# Side-chain changes in a nanobody modelled against a Pseudomonadota thioesterase

The starting design was a nanobody (VHH) that sat against helices, strands and loops of the target, a thioesterase from Pseudomonadota, using both its CDRs and its framework. All structures and binding outcomes described here came from computation, and none was measured.

Target sequence: MEAIQDAISSIDTLQHMGLEILEANDNRLHIRMPKEGNTNHLGGVYAGAIFTLAEFPFGMMYVAKIGLSEMVPVVGEMTIRYLAPASGDLFVDIQVSDDEWDQIVQGTREKGKLKLEREIEVKDADGNVNSIIKATYFSLMLPK

Starting nanobody: EVQLVESGGGLVQAGGSLRLSCVASGIGFSRYVMAWYRQPPGNERDWVATIFFFGFEQADSVKGRFTVSRDNAKNTLYLQMNSLEPEDTATYYCWDVLDEIWGQGTLVTVSS

The predicted pose of the binder on its target:
């Protein structure tokens, strides 16, 4: 919780979004993005804010869980599909099990560069899927 | 053809400070994740610190004494080294994670 809060506060764009952390631990990062402060000129939610909400959480979870001494995360590709207009607050809920963390660490050690694919859903307050993101990350071994 | 050039090394007395710079140049380079390493004379290279866009981590042996920062406008990574000890004597290198390249190194000598 505290490390994630500090990381968000250190990034001007994320701090401007007014994000609320609903739950943060090694296995879950659940975040609300208010509509207020993230609107386009037509009164809907700005598409770039939706992308940002989906983009940043996994990397922060990775760094909080694994650290930066042995291996690091990078974003390779992200594709977002905007499925519906967004007229209210939006949510992202990233969950990573202990087994998944173990597979990331061991796979990175074994391969040096491990490709990670995730599907991320951005949901409205009623739980309806607003946008779907297909993300490709890489977990990279640092030298020796 | 990304190139990294470290500078700022030199001779300093124990307790002193130095700021090392790592300047990146070249087309297509990335500054997403960078790291500092050091190689003491006659020894293997040791990890010193990693900087990520929202934070950094450093080795226990330098905690509280070294700070990593960057100036993206200048494509420069910094290592601020305070309270230097003779054991900090080493050649310091920066590493670009995505391009997988080393700089040439800058020598730091800490005298008692």
């Amino acid at each position: 919780m505290e490390a994630i809060q500090d990381a968000i506060s250190s990034i001007d764009t994320l701090q401007h979004m007014g994000l609320e952390i609903l739950e943060a631990n090694d296995n879950r990062l659940h975040i609300r993005m208010p509509k207020e402060g993230n609107t386009n000129h037509l009164g809907g939610v700005y598409a770039g804010a939706i992308f940002t909400l989906a983009e940043f959480p996994f990397g922060m979870m990775y760094v909080a869980k694994i650290g930066l001494s042995e291996m690091v995360p990078v974003v390779g590709e992200m594709t977002i599909r905007y499925l519906a207009p967004a007229s209210g607050d939006l949510f992202v809920d990233i969950q990573v099990s202990d087994d998944e963390w173990d597979q990331i660490v061991q796979g990175t050690r074994e391969k040096g560069k491990l490709k990670l694919e995730r599907e991320i859903e951005v949901k409205d307050a009623d739980g309806n899927v607003n946008s779907i993101i297909k993300a490709t990350y890489f977990s990279l071994m640092l030298p020796k | 053809e990304v190139q990294l050039v470290e500078s700022g090394g030199g001779l300093v007395q124990a307790g002193g400070s130095l700021r090392l710079s790592c300047v990146a140049s070249g087309i297509g380079f990335s500054r997403y994740v960078m790291a500092w390493y050091r190689q003491p004379p006659g020894n293997e290279r040791d990890w010193v610190a990693t900087i990520f866009f929202f934070g950094f981590e450093q080795a226990d042996s330098v905690k509280g004494r070294f700070t990593v920062s960057r100036d993206n406008a200048k494509n420069t990574l910094y290592l601020q080294m305070n309270s230097l000890e003779p054991e900090d004597t080493a050649t310091y290198y920066c590493w670009d994670v995505l391009d997988e390249i080393w700089g040439q190194g800058t020598l730091v000598t800490v005298s008692s």

Residues are numbered sequentially along each chain, not by an antibody scheme. In the nanobody's CDR2, T50 and E57 hydrogen-bonded to the backbone of target L68, while F52, F53 and F54 lay on a hydrophobic surface that included target I11, M60, V63 and P73. CDR1 and CDR3 covered target V72, V74 and L140. Nanobody Y37, W95 and W102 gathered around target P143, and framework E44 formed a salt bridge with target K144.

Each variant was built from, and compared with, the best design at that point, called the incumbent.

## F53L, F54V, E57W and L98F

Together, F53L, F54V and E57W in CDR2 and L98F in CDR3 were predicted to be strongly deleterious. The variant could not be placed on the target with confidence, so its contacts were unknown. Shrinking the rings that met target I11 and the G59–V63 helix, or adding bulk beside target L68 and V74, could each have spoiled the fit. The starting design was retained.

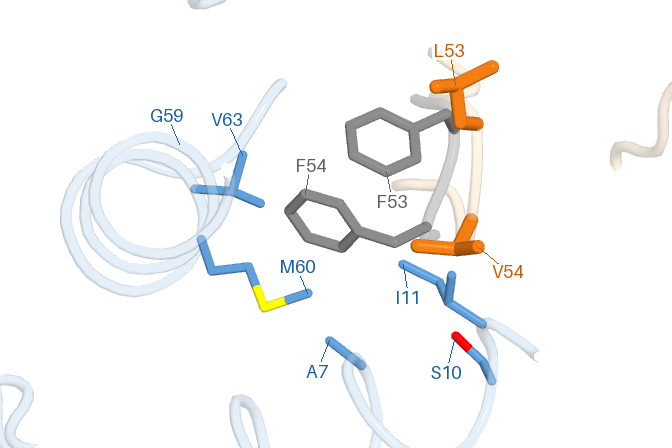
Nanobody F54V and F53L near target I11, G59, M60 and V63, with the variant laid onto the earlier pose, old side chains in gray, new ones in orange and target residues in blue. The close-ups each come from a single predicted structure, whose polar contacts are dashed; the description keeps to bonds found in a majority of the models.

## E57D

E57D was predicted to be neutral and was not kept. The shorter acid in CDR2 still lay against target L68 and hydrogen-bonded to its backbone, although nanobody V97 lost touch with target L140. Either side-chain length apparently suited this loop.

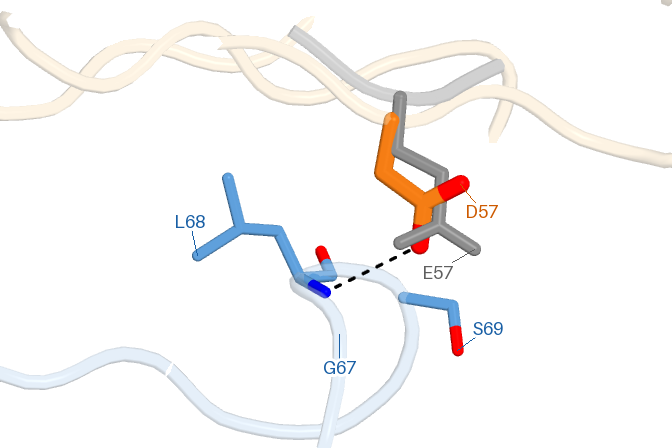
Nanobody E57D beside target G67, L68 and S69.

## Y32R, T50N, F54Y and V97T

The prediction for Y32R, T50N, F54Y and V97T combined was strongly deleterious, and the incumbent stood. No reliable binding arrangement emerged. The original residues, spread over all three CDRs, had contacted target V74, L68, the G59–V63 helix and V72, respectively. Each replacement was more polar, which may have suited this largely hydrophobic surface poorly, but no single change could be blamed.

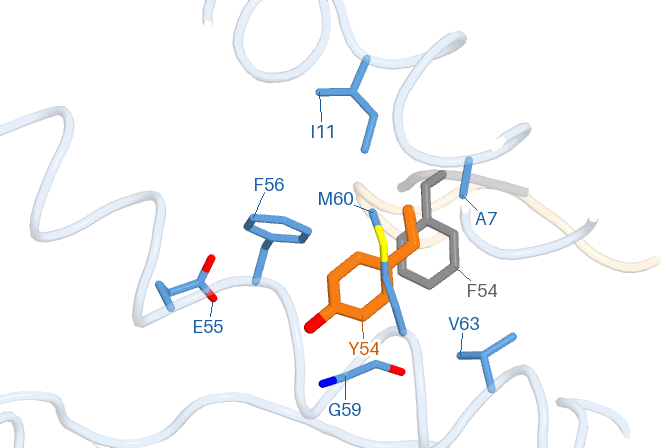
Nanobody F54Y with target I11, E55, F56, G59, M60 and V63.

## F52S

F52S was predicted to be strongly beneficial, and the variant became the incumbent. The CDR2 phenylalanine had rested on target V63, L68 and P73, whereas serine kept appreciable contact only with L68. Nanobody F54 now reached target P73 and V75, and both it and F53 left target I11. Nanobody Y32 also released target V74. The bulky ring at 52 had probably kept F54 from a better seat against the target strand.

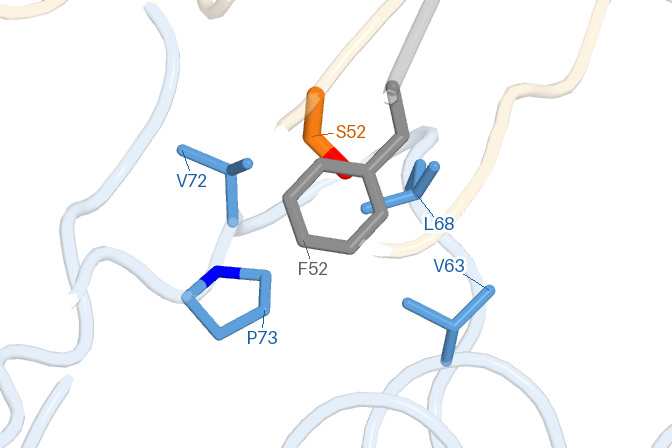
Nanobody F52S among target V63, L68, V72 and P73.

## G55E

Adding a side chain to CDR2 with G55E was predicted to be deleterious, so glycine stayed. It had only grazed target L68, while glutamate lay against both V63 and L68. Nanobody F54, however, lost target P73 and V75. A charge beside hydrophobic residues, or the loss of glycine's backbone freedom, may have unsettled the loop.

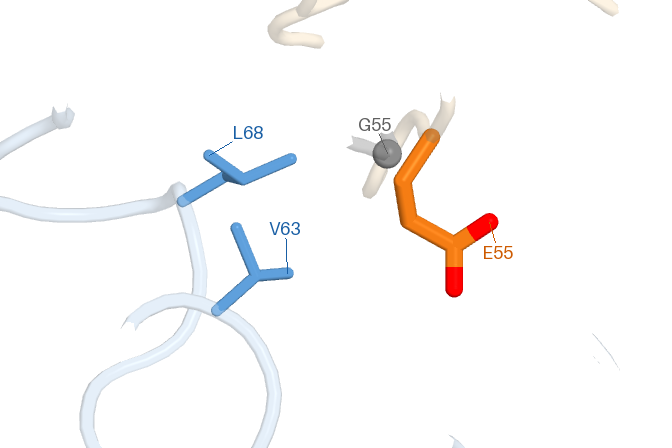
Nanobody G55E next to target V63 and L68.

## F54Y

Made alone, F54Y was predicted to be beneficial and was carried forward. Phenylalanine had contacted target G59, P73 and V75. Tyrosine kept G59 and P73, exchanged V75 for target F56 and M60, and hydrogen-bonded to target E55. The site seemed to reward an aromatic ring with a hydroxyl able to reach the helix's acid. This change had also appeared in an earlier deleterious set, but with different companions and with F52 still present.

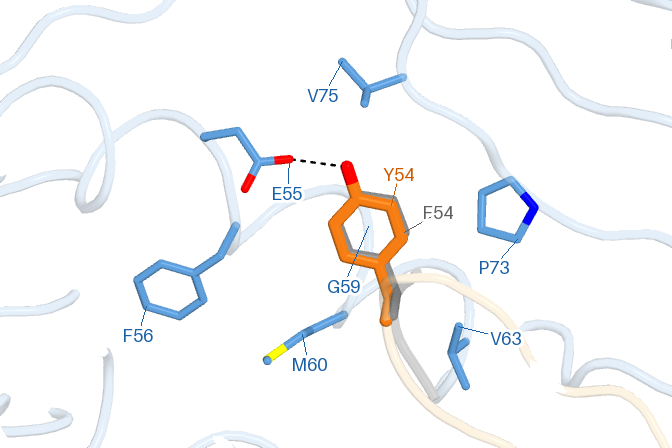
Nanobody F54Y among target E55, F56, G59, M60, V63, P73 and V75.

## Y32S, F56T, E57D and E100K

The combination of Y32S, F56T, E57D and E100K was predicted to be beneficial, and all four changes entered the incumbent. Nanobody positions 32 (CDR1) and 100 (CDR3) had no persistent target contact before or after. In CDR2, position 56 still only brushed target L68, and D57 preserved the hydrogen bond to its backbone. The contacts did not explain the gain, and E57D alone had been neutral in the starting design.

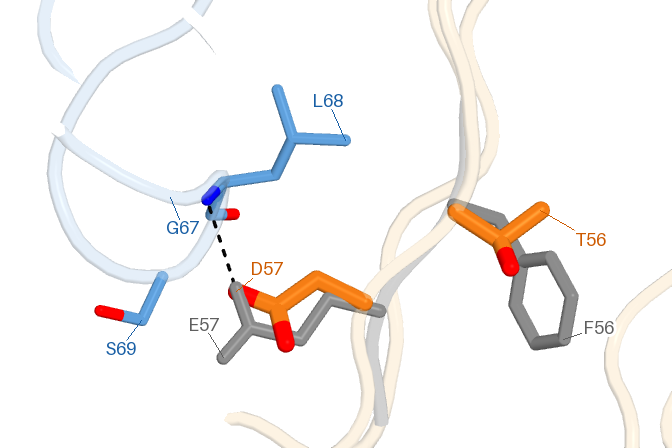
Nanobody E57D and F56T beside target G67, L68 and S69.

## F53S

F53S was neutral in the prediction and was not adopted. The CDR2 ring had only skimmed target E55, and serine was similarly marginal against target I11. By this stage the position seemed to contribute little.

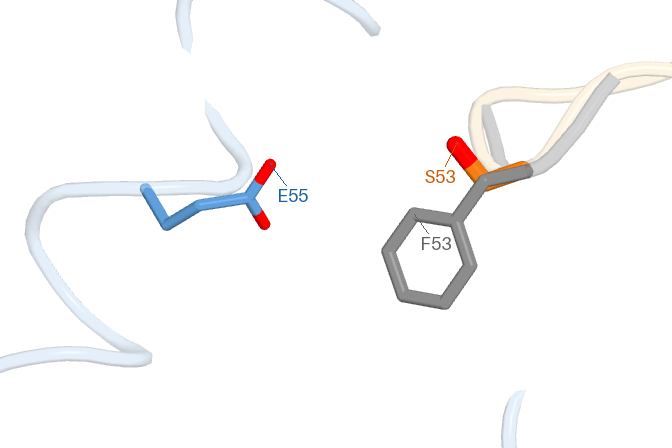
Nanobody F53S near target E55.

## T50V

Despite the similar shapes of the two residues, T50V was predicted to be strongly deleterious, and T50 remained. Valine still touched target L68 but had no hydroxyl to bond with its backbone. Nanobody W47 lost target L68, Y54 lost target M60, and V97 traded target V72 for L142. The hydrogen bond from this CDR2 position probably held the surrounding interface in register.

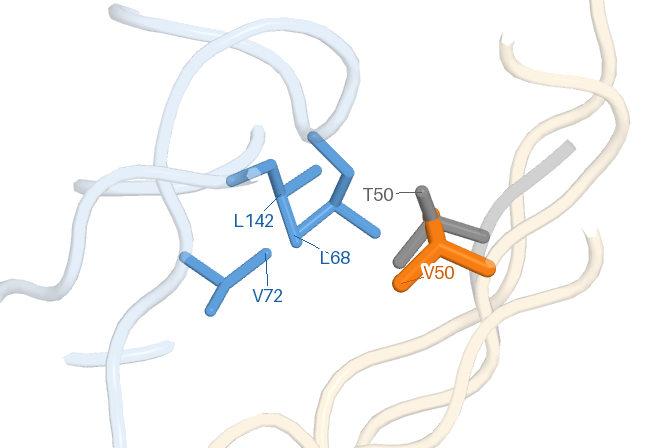
Nanobody T50V with target L68, V72 and L142.

## R31S

R31S, in CDR1, was predicted to be neutral. Neither residue engaged the target consistently, so removing the charge apparently mattered little. The incumbent kept arginine.

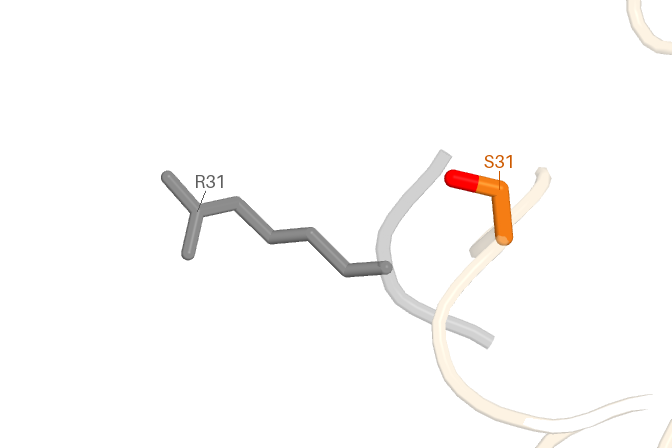
Nanobody R31S, with the old binder laid onto the new pose and no target residue close enough to draw.

## S30L

A neutral outcome was predicted for S30L, which was not retained. This CDR1 position made no lasting target contact as serine or leucine, leaving the added hydrophobic surface without a partner.

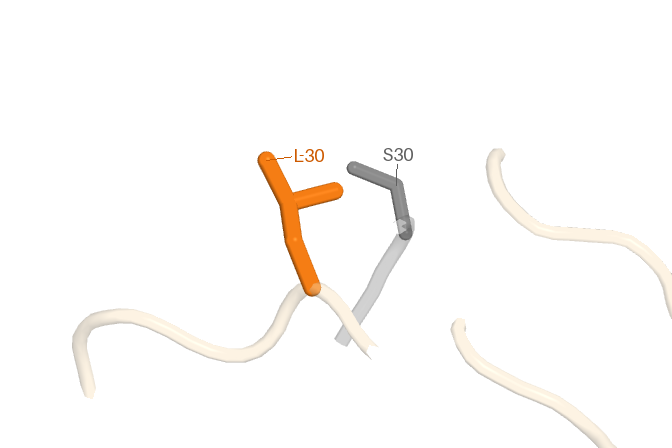
Nanobody S30L, with no target residue close enough to draw.

## D99L

In CDR3, D99L was predicted to be neutral, and the incumbent was unchanged. Although adjacent nanobody L98 lay on target V74, neither aspartate nor leucine at 99 settled against the target.

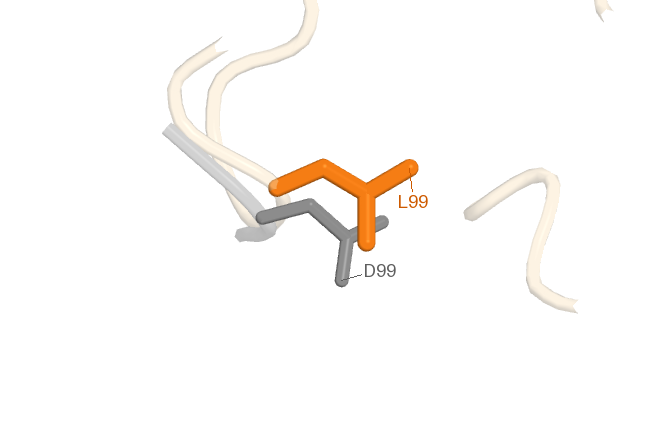
Nanobody D99L, with no target residue within drawing range.

## T50Y

T50Y was predicted to be strongly deleterious and was discarded. The nanobody adopted a different pose, with tyrosine against target L142 and P143 in place of threonine's hydrogen bond to L68. The large ring probably could not fit where the short side chain had, so offering a hydroxyl was not enough.

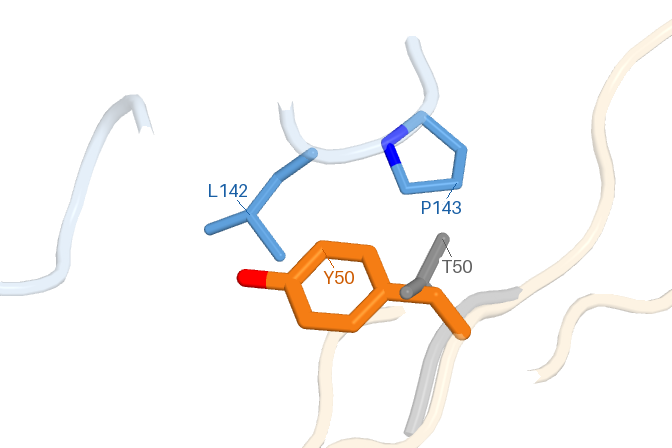
Nanobody T50Y near target L142 and P143, with the old binder laid onto the new pose.

## S52D, Y54F, T56K and Q58S

As a group, the CDR2 changes S52D, Y54F, T56K and Q58S were predicted to be deleterious, and none was kept. D52 pressed on target L68 and P73, where serine had only lightly met V63 and L68. F54 regained target V75 but lost M60 and the hydrogen bond to E55, and nanobody V97 left target V72. Position 56 remained marginal and 58 remained out of contact. Losing the tyrosine hydroxyl plausibly contributed, as the earlier F54Y result suggested, but was not isolated here.

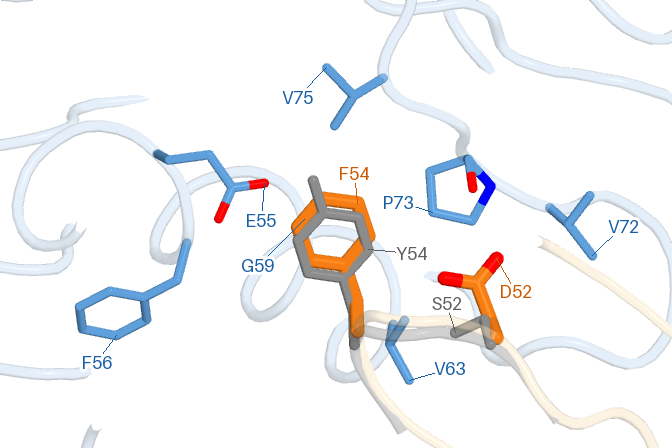
Nanobody Y54F and S52D among target E55, F56, G59, V63, V72, P73 and V75.

## S52Q, Y54H, G55S and V97I

S52Q, Y54H and G55S in CDR2, with V97I in CDR3, were predicted to be strongly deleterious, leaving the incumbent in place. Q52 lay on target L68 and P73 and hydrogen-bonded to the P73 backbone, but H54 abandoned tyrosine's site for target I11. S55 made only glancing contacts, I97 held target L140 without V72, and nanobody W47 lost target L68. A longer residue at 52 may have crowded 54 out, although the changes could not be separated.

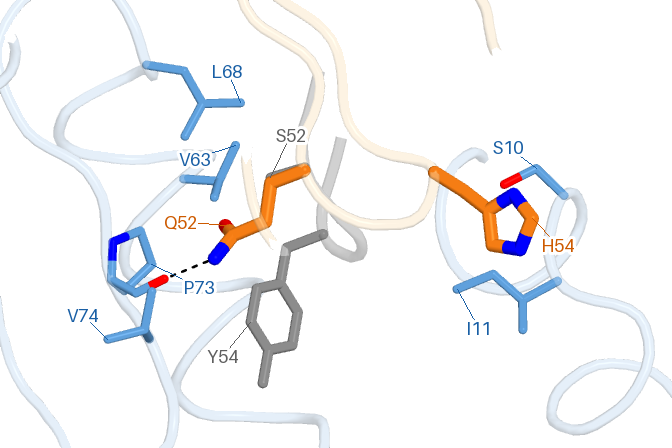
Nanobody Y54H and S52Q near target I11, V63, L68, P73 and V74, with the old binder laid onto the new pose.

## The best design and what the predictions favored

The best design carried Y32S, F52S, F54Y, F56T, E57D and E100K. It was predicted to be a large improvement on the start, with a confidently modelled interface.

Final nanobody: EVQLVESGGGLVQAGGSLRLSCVASGIGFSRSVMAWYRQPPGNERDWVATISFYGTDQADSVKGRFTVSRDNAKNTLYLQMNSLEPEDTATYYCWDVLDKIWGQGTLVTVSS

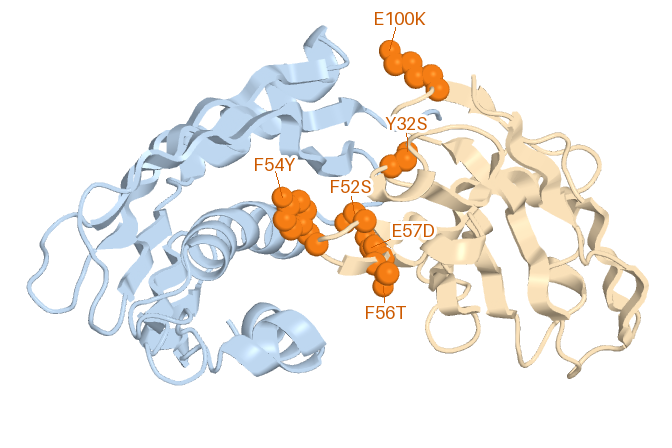
The final complex, with the target in pale blue, the nanobody in pale orange and side chains differing from the start as orange spheres.

The predictions favored a binder anchored through CDR2. Threonine at nanobody position 50 and an acid at 57 hydrogen-bonded to the backbone of target L68. Tyrosine at 54 lay against target F56, G59, M60 and P73 and bonded to E55, with serine at 52 and glycine at 55 apparently giving it room.

Hydrophobic nanobody residues completed the modelled interface: V33 and V97 on target V72, V97 on L140, L98 on V74, and W47 on L68 and S69. Nanobody Y37, W95 and W102 enclosed target P143, with Y37 bonding to its backbone. None of these was changed alone, so their individual importance remained uncertain.

The predictions argued against valine or tyrosine at nanobody position 50, phenylalanine at 52 and glutamate at 55, while the single changes tried at 30, 31, 53 and 99 made little difference. Extra contacts near target L68 and P73 were not favored when they came with the loss of position 54's seat.